Designing a minibinder for a Magnetospirillum thioredoxin-family protein

Our target is a Magnetospirillum protein of the thiol-disulfide isomerase and thioredoxin family.

Here is its sequence: MKAILTVLVLLWATVSAQAGDIRPFGRGDWARLSAAQAGRPAVVHFWSLTCAPCLAELPAWAAFARRHPGIELILVATDPVAQAHKLAVTLARAGLGGAQSWAFDGSLADRLRFEIDPDWMGELPHTARLDAAGRAAFRTGSLAEDGISEWIVSGGGGADVHRAHH

And here is the starting binder, 85 residues long: GLSPEERRNFEQVLFSKNLKRPLNVAESIRELIEAMKSAELSLEEKKEFASFLKAYIRHRVEKGILKEEDVKELERELDEILRRR

The predicted pose of the binder on its target:
Amino acid sequence: MKAILTVLVLLWATVSAQAGDIRPFGRGDWARLSAAQAGRPAVVHFWSLTCAPCLAELPAWAAFARRHPGIELILVATDPVAQAHKLAVTLARAGLGGAQSWAFDGSLADRLRFEIDPDWMGELPHTARLDAAGRAAFRTGSLAEDGISEWIVSGGGGADVHRAHH
Amino acid sequence: GLSPEERRNFEQVLFSKNLKRPLNVAESIRELIEAMKSAELSLEEKKEFASFLKAYIRHRVEKGILKEEDVKELERELDEILRRR
């Protein structure tokens, strides 16, 4: 009886401890993130709590991550990191509680966006595909679940592909 | 470097100084320059922000979002700041 209750409490605690890690994303973090992904494919998806198409698409990103475990999915909210709890709950409900996740640290948002992708005017959702050399290609707008895989895996014959200069 | 809180305070000061709802992108940049000039910022902080704004303007001109004629004076003001000692 007592040993069973102890194991259940420990399992509960470990589940709770893994939810809600949202890292602050500030000036210079795009360059560090991009460099850290060199040698393996990654996708960085920008979203917000106030972006209805972003929220609607999150389950499709969860499905993408399950279908492509060799590609790292990284979520970056453009909301302030002070909202980390609400961000974490939102991602967990969409099946993304285990994904690497960030939120803007309170720096000037136009400056952060310009460091990420100078061509990005702030529209959401916005997505970066990182190749093995760490080069980024960007796309603005929602992607259907099949469109997500097609754009990411095929190497991007899509219309709105562009690069960050910084 | 500034701590995260100090960085937020610096940028909050820039945005709290007499900013208006802009009519266009060039007017928005004008307001940021005026806020930067009136804020209690060190010369190094002003130069760092001016360098960002110059790169921002150059990119928007290259993409056809801004016209050279609409930003020529803004760039001259930024260059003047960058030259100060």

The site is a short target helix carrying Arg111 and Phe114. A loop with Leu108 precedes it, a loop including Pro118 to Gly122 follows it, and Arg27 lies nearby. Every structure and outcome we discuss is a model's prediction, untested by experiment. We compare each variant with the parent, the best design so far, and all mutations are in the binder.

1. We begin with Glu11→Arg in helix 2 and Arg60→Tyr in helix 4. Glu11 touches the target's Leu108 and hydrogen-bonds to its backbone, while Arg60 meets Phe114, Met121 and the Pro118 backbone. The variant ranks lower. The model cannot place it reliably, and either mutation could be responsible.

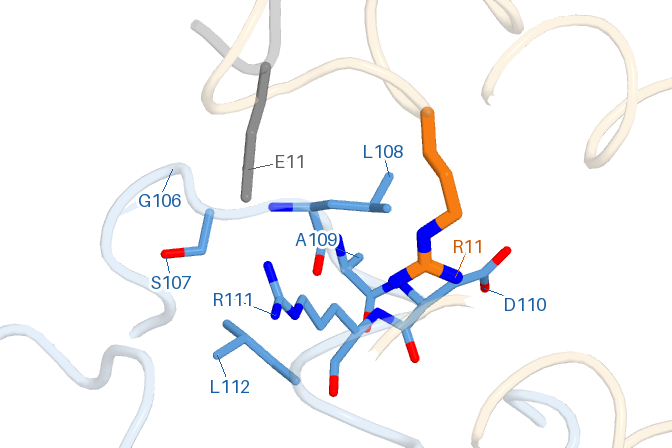
Glu11→Arg on the parent's pose, with the old side chain gray, the new one orange, and target residues, including Leu108 and Arg111, blue. Only one of the repeated predictions is pictured each time, with dashes for its possible hydrogen bonds; only those that persist from model to model count as bonds in the text.

2. Next is Tyr56→Glu in helix 4, where the tyrosine rests against the target's Phe114. This variant is far less likely to bind, by the model. No dependable pose emerges, probably because a small charged group cannot replace an aromatic ring against that hydrophobic surface.

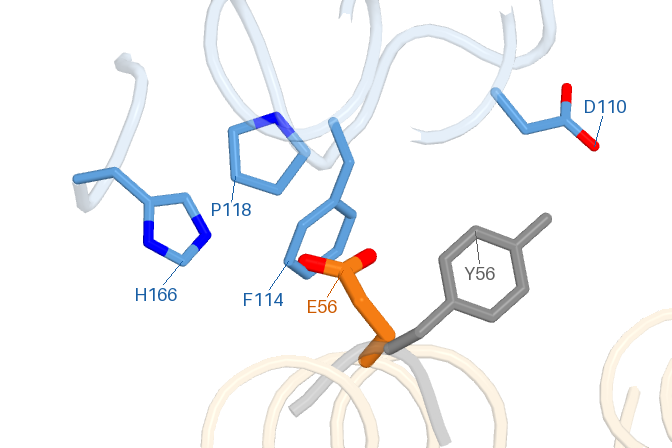
Tyr56→Glu on the parent's pose, with target Asp110, Phe114 and Pro118.

3. Now consider Arg7→Gln in helix 1 with Glu48→Trp in helix 4. Arg7 has no consistent partner on the target, whereas Glu48 forms a salt bridge with target Arg27. The result is a predicted loss, with an uncertain pose. Removing the salt bridge is a plausible cause, though we cannot separate the mutations.

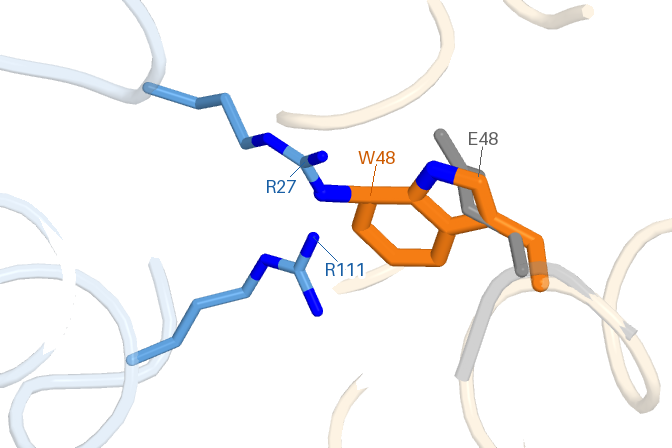
Glu48→Trp beside target Arg27 and Arg111.

4. Phe15→His, in helix 2, comes with Arg60→Asn. Phe15 lies against the target's Leu108, and Arg60 reaches its Phe114, Pro118 and Met121. The variant is expected to be a weaker binder. Its placement is unclear; asparagine may be too short to reach that loop, but the histidine could also matter.

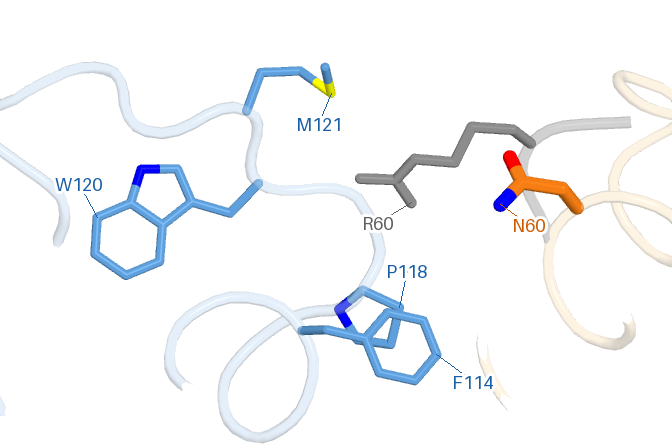
Arg60→Asn with target Phe114, Pro118, Trp120 and Met121.

5. Here we pair Phe15→Asp with Leu19→Phe. Phe15 touches target Leu108, while Leu19, in a loop, makes no lasting contact. The variant ranks higher, and both mutations carry forward. Asp15 still touches Leu108 and adds a hydrogen bond to the target's Ala109 backbone, and binder Glu11 gains a salt bridge with Arg27. Phe19 finds no regular partner, so the new polar contacts seem the likelier explanation, although neither mutation is tested alone.

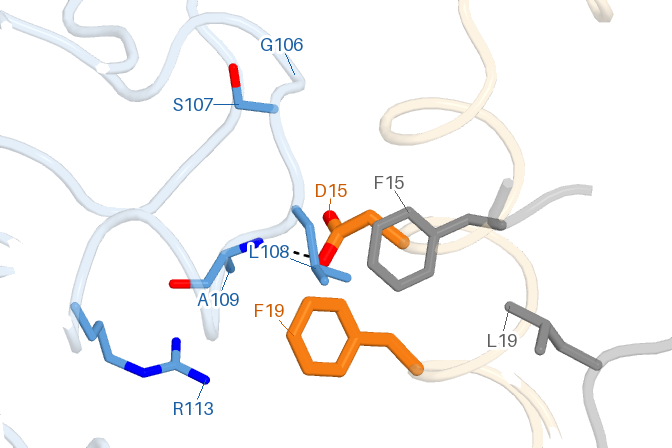
Phe15→Asp and Leu19→Phe, with the old binder laid onto the new pose, near target Leu108, Ala109 and Arg113.

6. Phe49→Tyr and Ala55→Ile both sit in helix 4, where the old residues touch target Leu108 and Phe114, respectively. The model finds this variant less likely to bind. Both contacts survive, but the binder shifts: its Glu11 loses salt bridges to target Arg27 and Arg111, and its Gln12 leaves target Gly106. Perhaps the added bulk pushes the binder out of position.

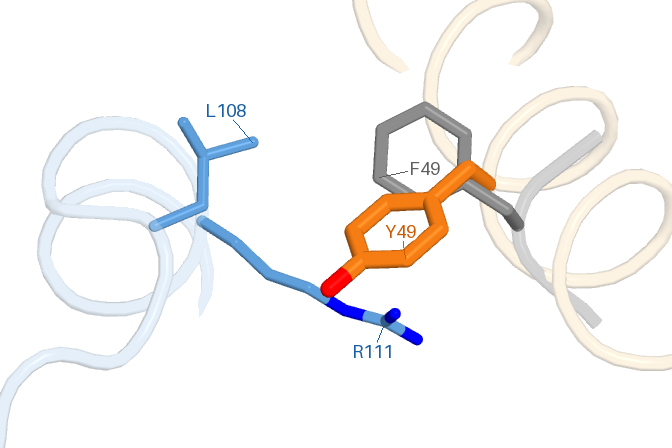
Phe49→Tyr beside target Leu108 and Arg111.

7. Take Asn18→Ala with Phe52→Met. Asn18 is a loop residue without a stable target contact, and Phe52, in helix 4, presses against target Arg111 and Phe114. We see a large predicted loss and no reliable pose. I suspect flexible methionine is a poor substitute for the flat ring, though the loop mutation may contribute.

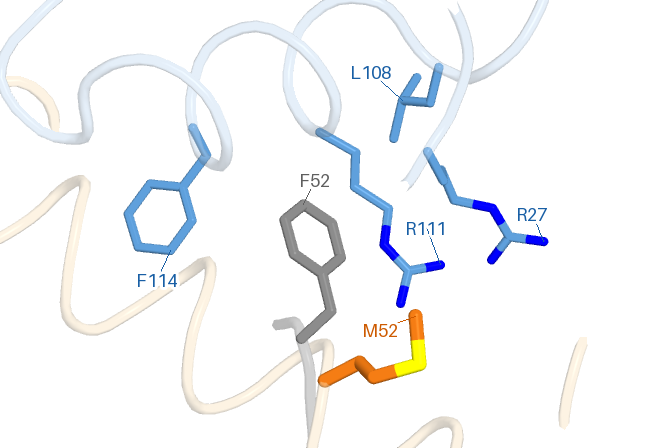
Phe52→Met on the parent's pose, with target Leu108, Arg111 and Phe114.

8. We turn to Glu11→Gln and Glu48→Arg. In this parent, Glu11 forms salt bridges with target Arg27 and Arg111, while Glu48 only grazes them. The variant ranks far lower, and the model cannot settle on a pose. Removing two negative charges and adding a positive one beside two arginines probably trades attraction for repulsion.

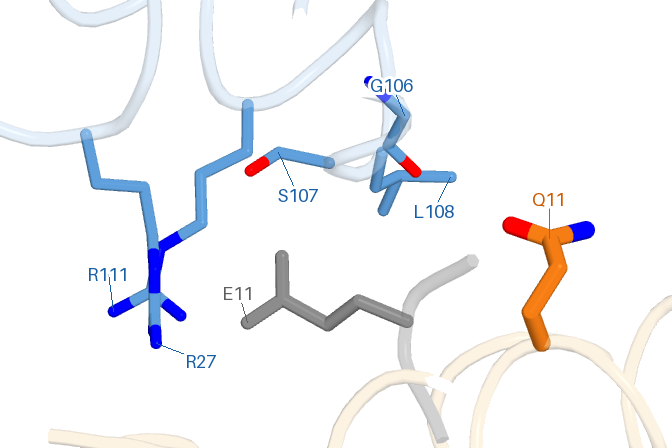
Glu11→Gln on the parent's pose, with target Arg27, Leu108 and Arg111.

9. Gln12→Asn shortens a helix 2 side chain that touches target Gly106. The ranking is essentially unchanged, and we keep the parent. Asn12 still meets Gly106, and binder Glu11 picks up a hydrogen bond to the target's Leu108 backbone. Either amide length appears to fit.

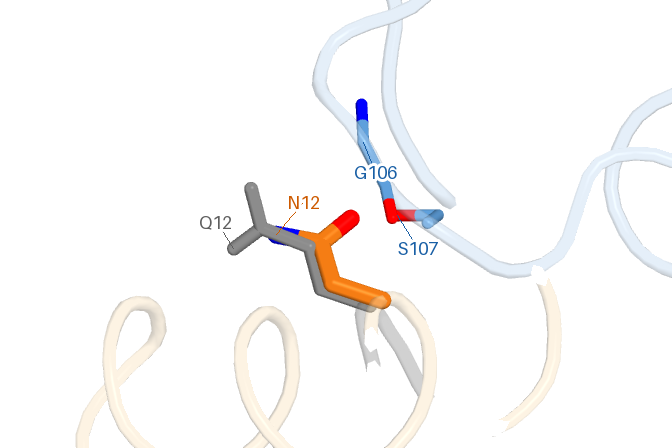
Gln12→Asn beside target Gly106 and Ser107.

10. Now come Glu11→Leu and Ile65→Glu. Glu11 pairs with the two target arginines, and Ile65, in a loop, leans on target Met121. This is expected to be a much weaker binder. We have no trustworthy pose, but both mutations look mismatched: one puts a hydrocarbon beside charges, the other a charge beside a hydrophobic residue.

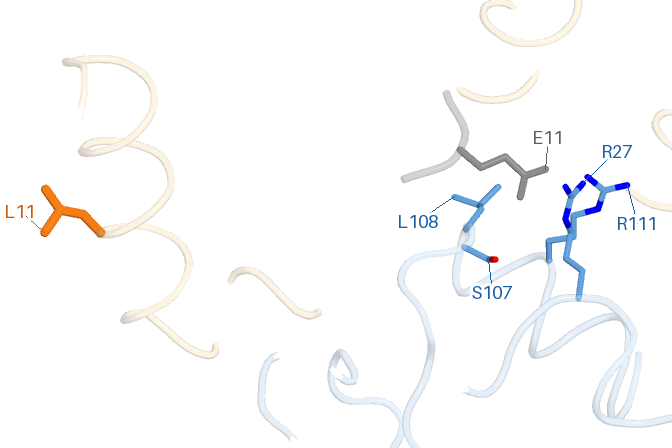
Glu11→Leu on the parent's pose, with target Arg27, Leu108 and Arg111.

11. Consider Asp15→Val with Glu48→Lys. Asp15 contacts target Leu108 and the Ala109 backbone, and Glu48 brushes Arg27 and Arg111. The variant ranks lower. Val15 keeps the Leu108 contact but loses the hydrogen bond, and Lys48 just reaches Arg111. That missing bond and the like charges may outweigh new contacts from binder Glu11 to the Leu108 backbone and binder Phe49 to Arg111.

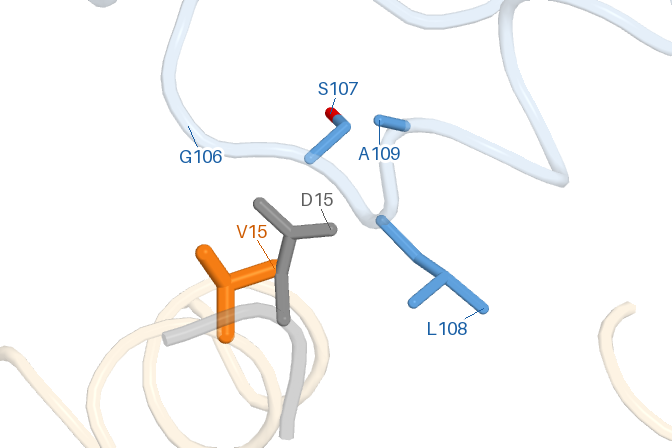
Asp15→Val beside target Leu108 and Ala109.

12. Tyr56→Ser and Ile65→Gln replace side chains that rest on target Phe114 and Met121, respectively. By the model, binding becomes far less likely. The pose is unresolved, plausibly because polar groups now face both hydrophobic patches. That agrees with the earlier result at position 56.

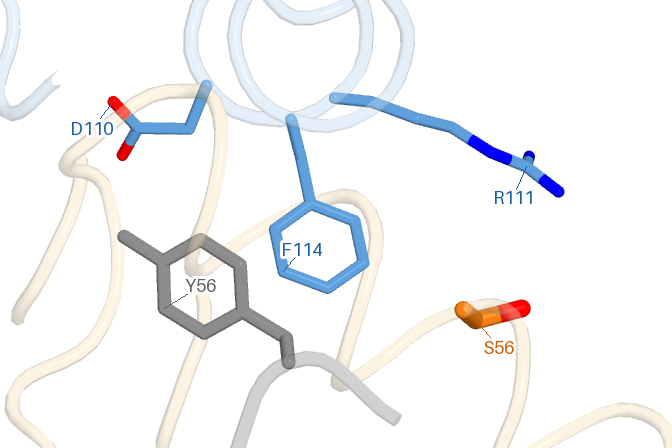
Tyr56→Ser on the parent's pose, with target Asp110, Arg111 and Phe114.

13. Glu48→Asp removes one carbon from a side chain that only skims target Arg27 and Arg111. This is a predicted gain, and the variant becomes the parent. Asp48 forms salt bridges with both arginines. Here we can credit a single mutation, and the shorter side chain presumably holds its charge in a better place.

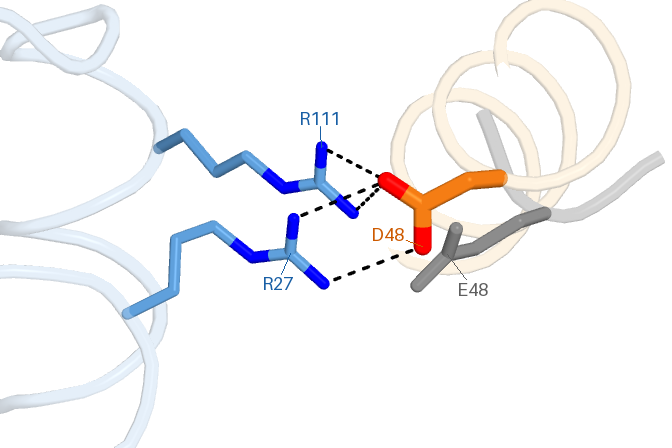
Glu48→Asp beside target Arg27 and Arg111.

14. Next are Phe49→Trp and Tyr56→Thr, at positions touching target Leu108 and Phe114, respectively. The variant is expected to bind more weakly. Trp49 reaches both Leu108 and Arg111, but Thr56 hardly meets Phe114. Binder Glu11 also loses its salt bridge to Arg111, and binder Gln12 its contact with Gly106. Losing the ring at 56 again seems costly, though tryptophan's bulk may share the blame.

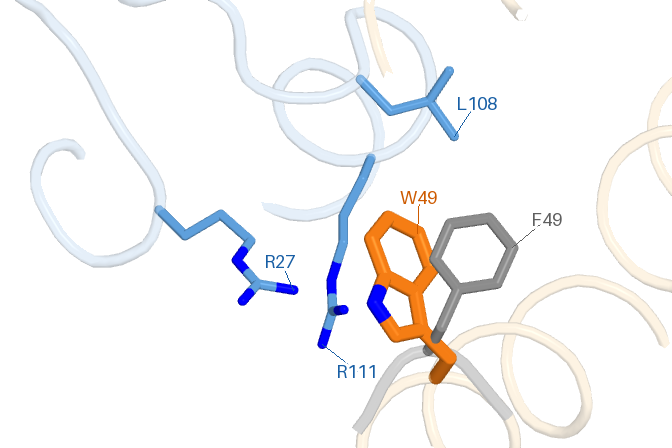
Phe49→Trp with target Arg27, Leu108 and Arg111.

15. Leu23→Gly and Asn24→Leu alter neighbouring loop residues, neither in regular contact with the target. The variant ranks higher, and both mutations are kept. The Gly23 backbone hydrogen-bonds to target Asp110, and Leu24 settles against the same residue. Binder Pro22 now meets target Arg113 and Gly122. Binder Arg60 gains a hydrogen bond to the target's Trp120 backbone, while binder His59 loses one to the Pro118 backbone. Glycine's flexibility may let the loop approach, but the credit belongs to the pair.

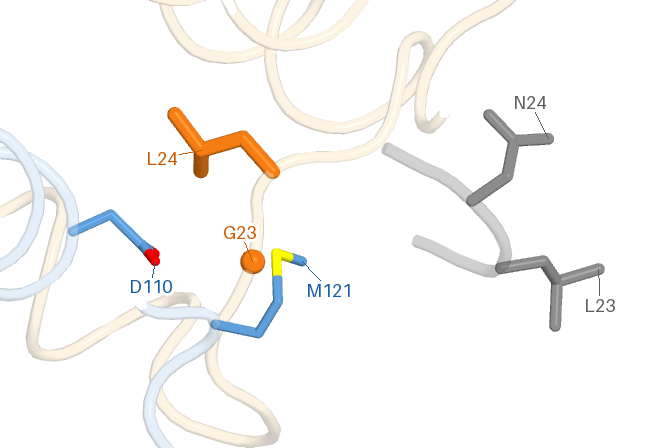
Leu23→Gly and Asn24→Leu, with the old binder laid onto the new pose, near target Asp110 and Met121.

That variant is the best overall. It carries Phe15→Asp, Leu19→Phe, Leu23→Gly, Asn24→Leu and Glu48→Asp, ranks far higher than the start, and has a confidently predicted interface.

Here is its sequence: GLSPEERRNFEQVLDSKNFKRPGLVAESIRELIEAMKSAELSLEEKKDFASFLKAYIRHRVEKGILKEEDVKELERELDEILRRR

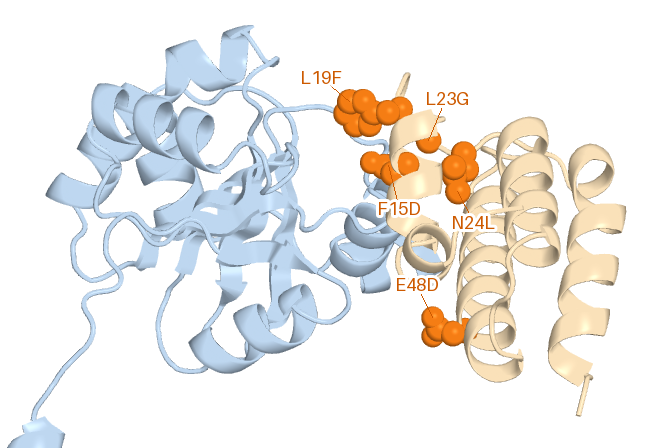
The final complex, with the target pale blue, the binder pale orange, and side chains that differ from the start as orange spheres.

So what does this target want? The predictions favor acidic residues at binder positions 11 and 48, facing target Arg27 and Arg111, with aspartate preferred at 48. They favor hydrophobic contacts alongside: binder Phe49 and Phe52 on target Leu108, binder Phe52 and Tyr56 on target Phe114, and binder Ile65 on target Met121.

Polar contacts complete the modelled interface. Binder Asp15 and Arg60 hydrogen-bond to the target backbone, binder His59 and Lys63 engage target Asp119, and the binder loop carrying Gly23 and Leu24 reaches target Asp110.

The predictions argue against neutral or positive residues at binder positions 11 and 48, losing the rings at 52 and 56, replacing Arg60, polar residues at 65, and extra bulk at 49 and 55. Of those warnings, only the one at 56 is backed by a mutation tested alone; the others are inferred from pairs.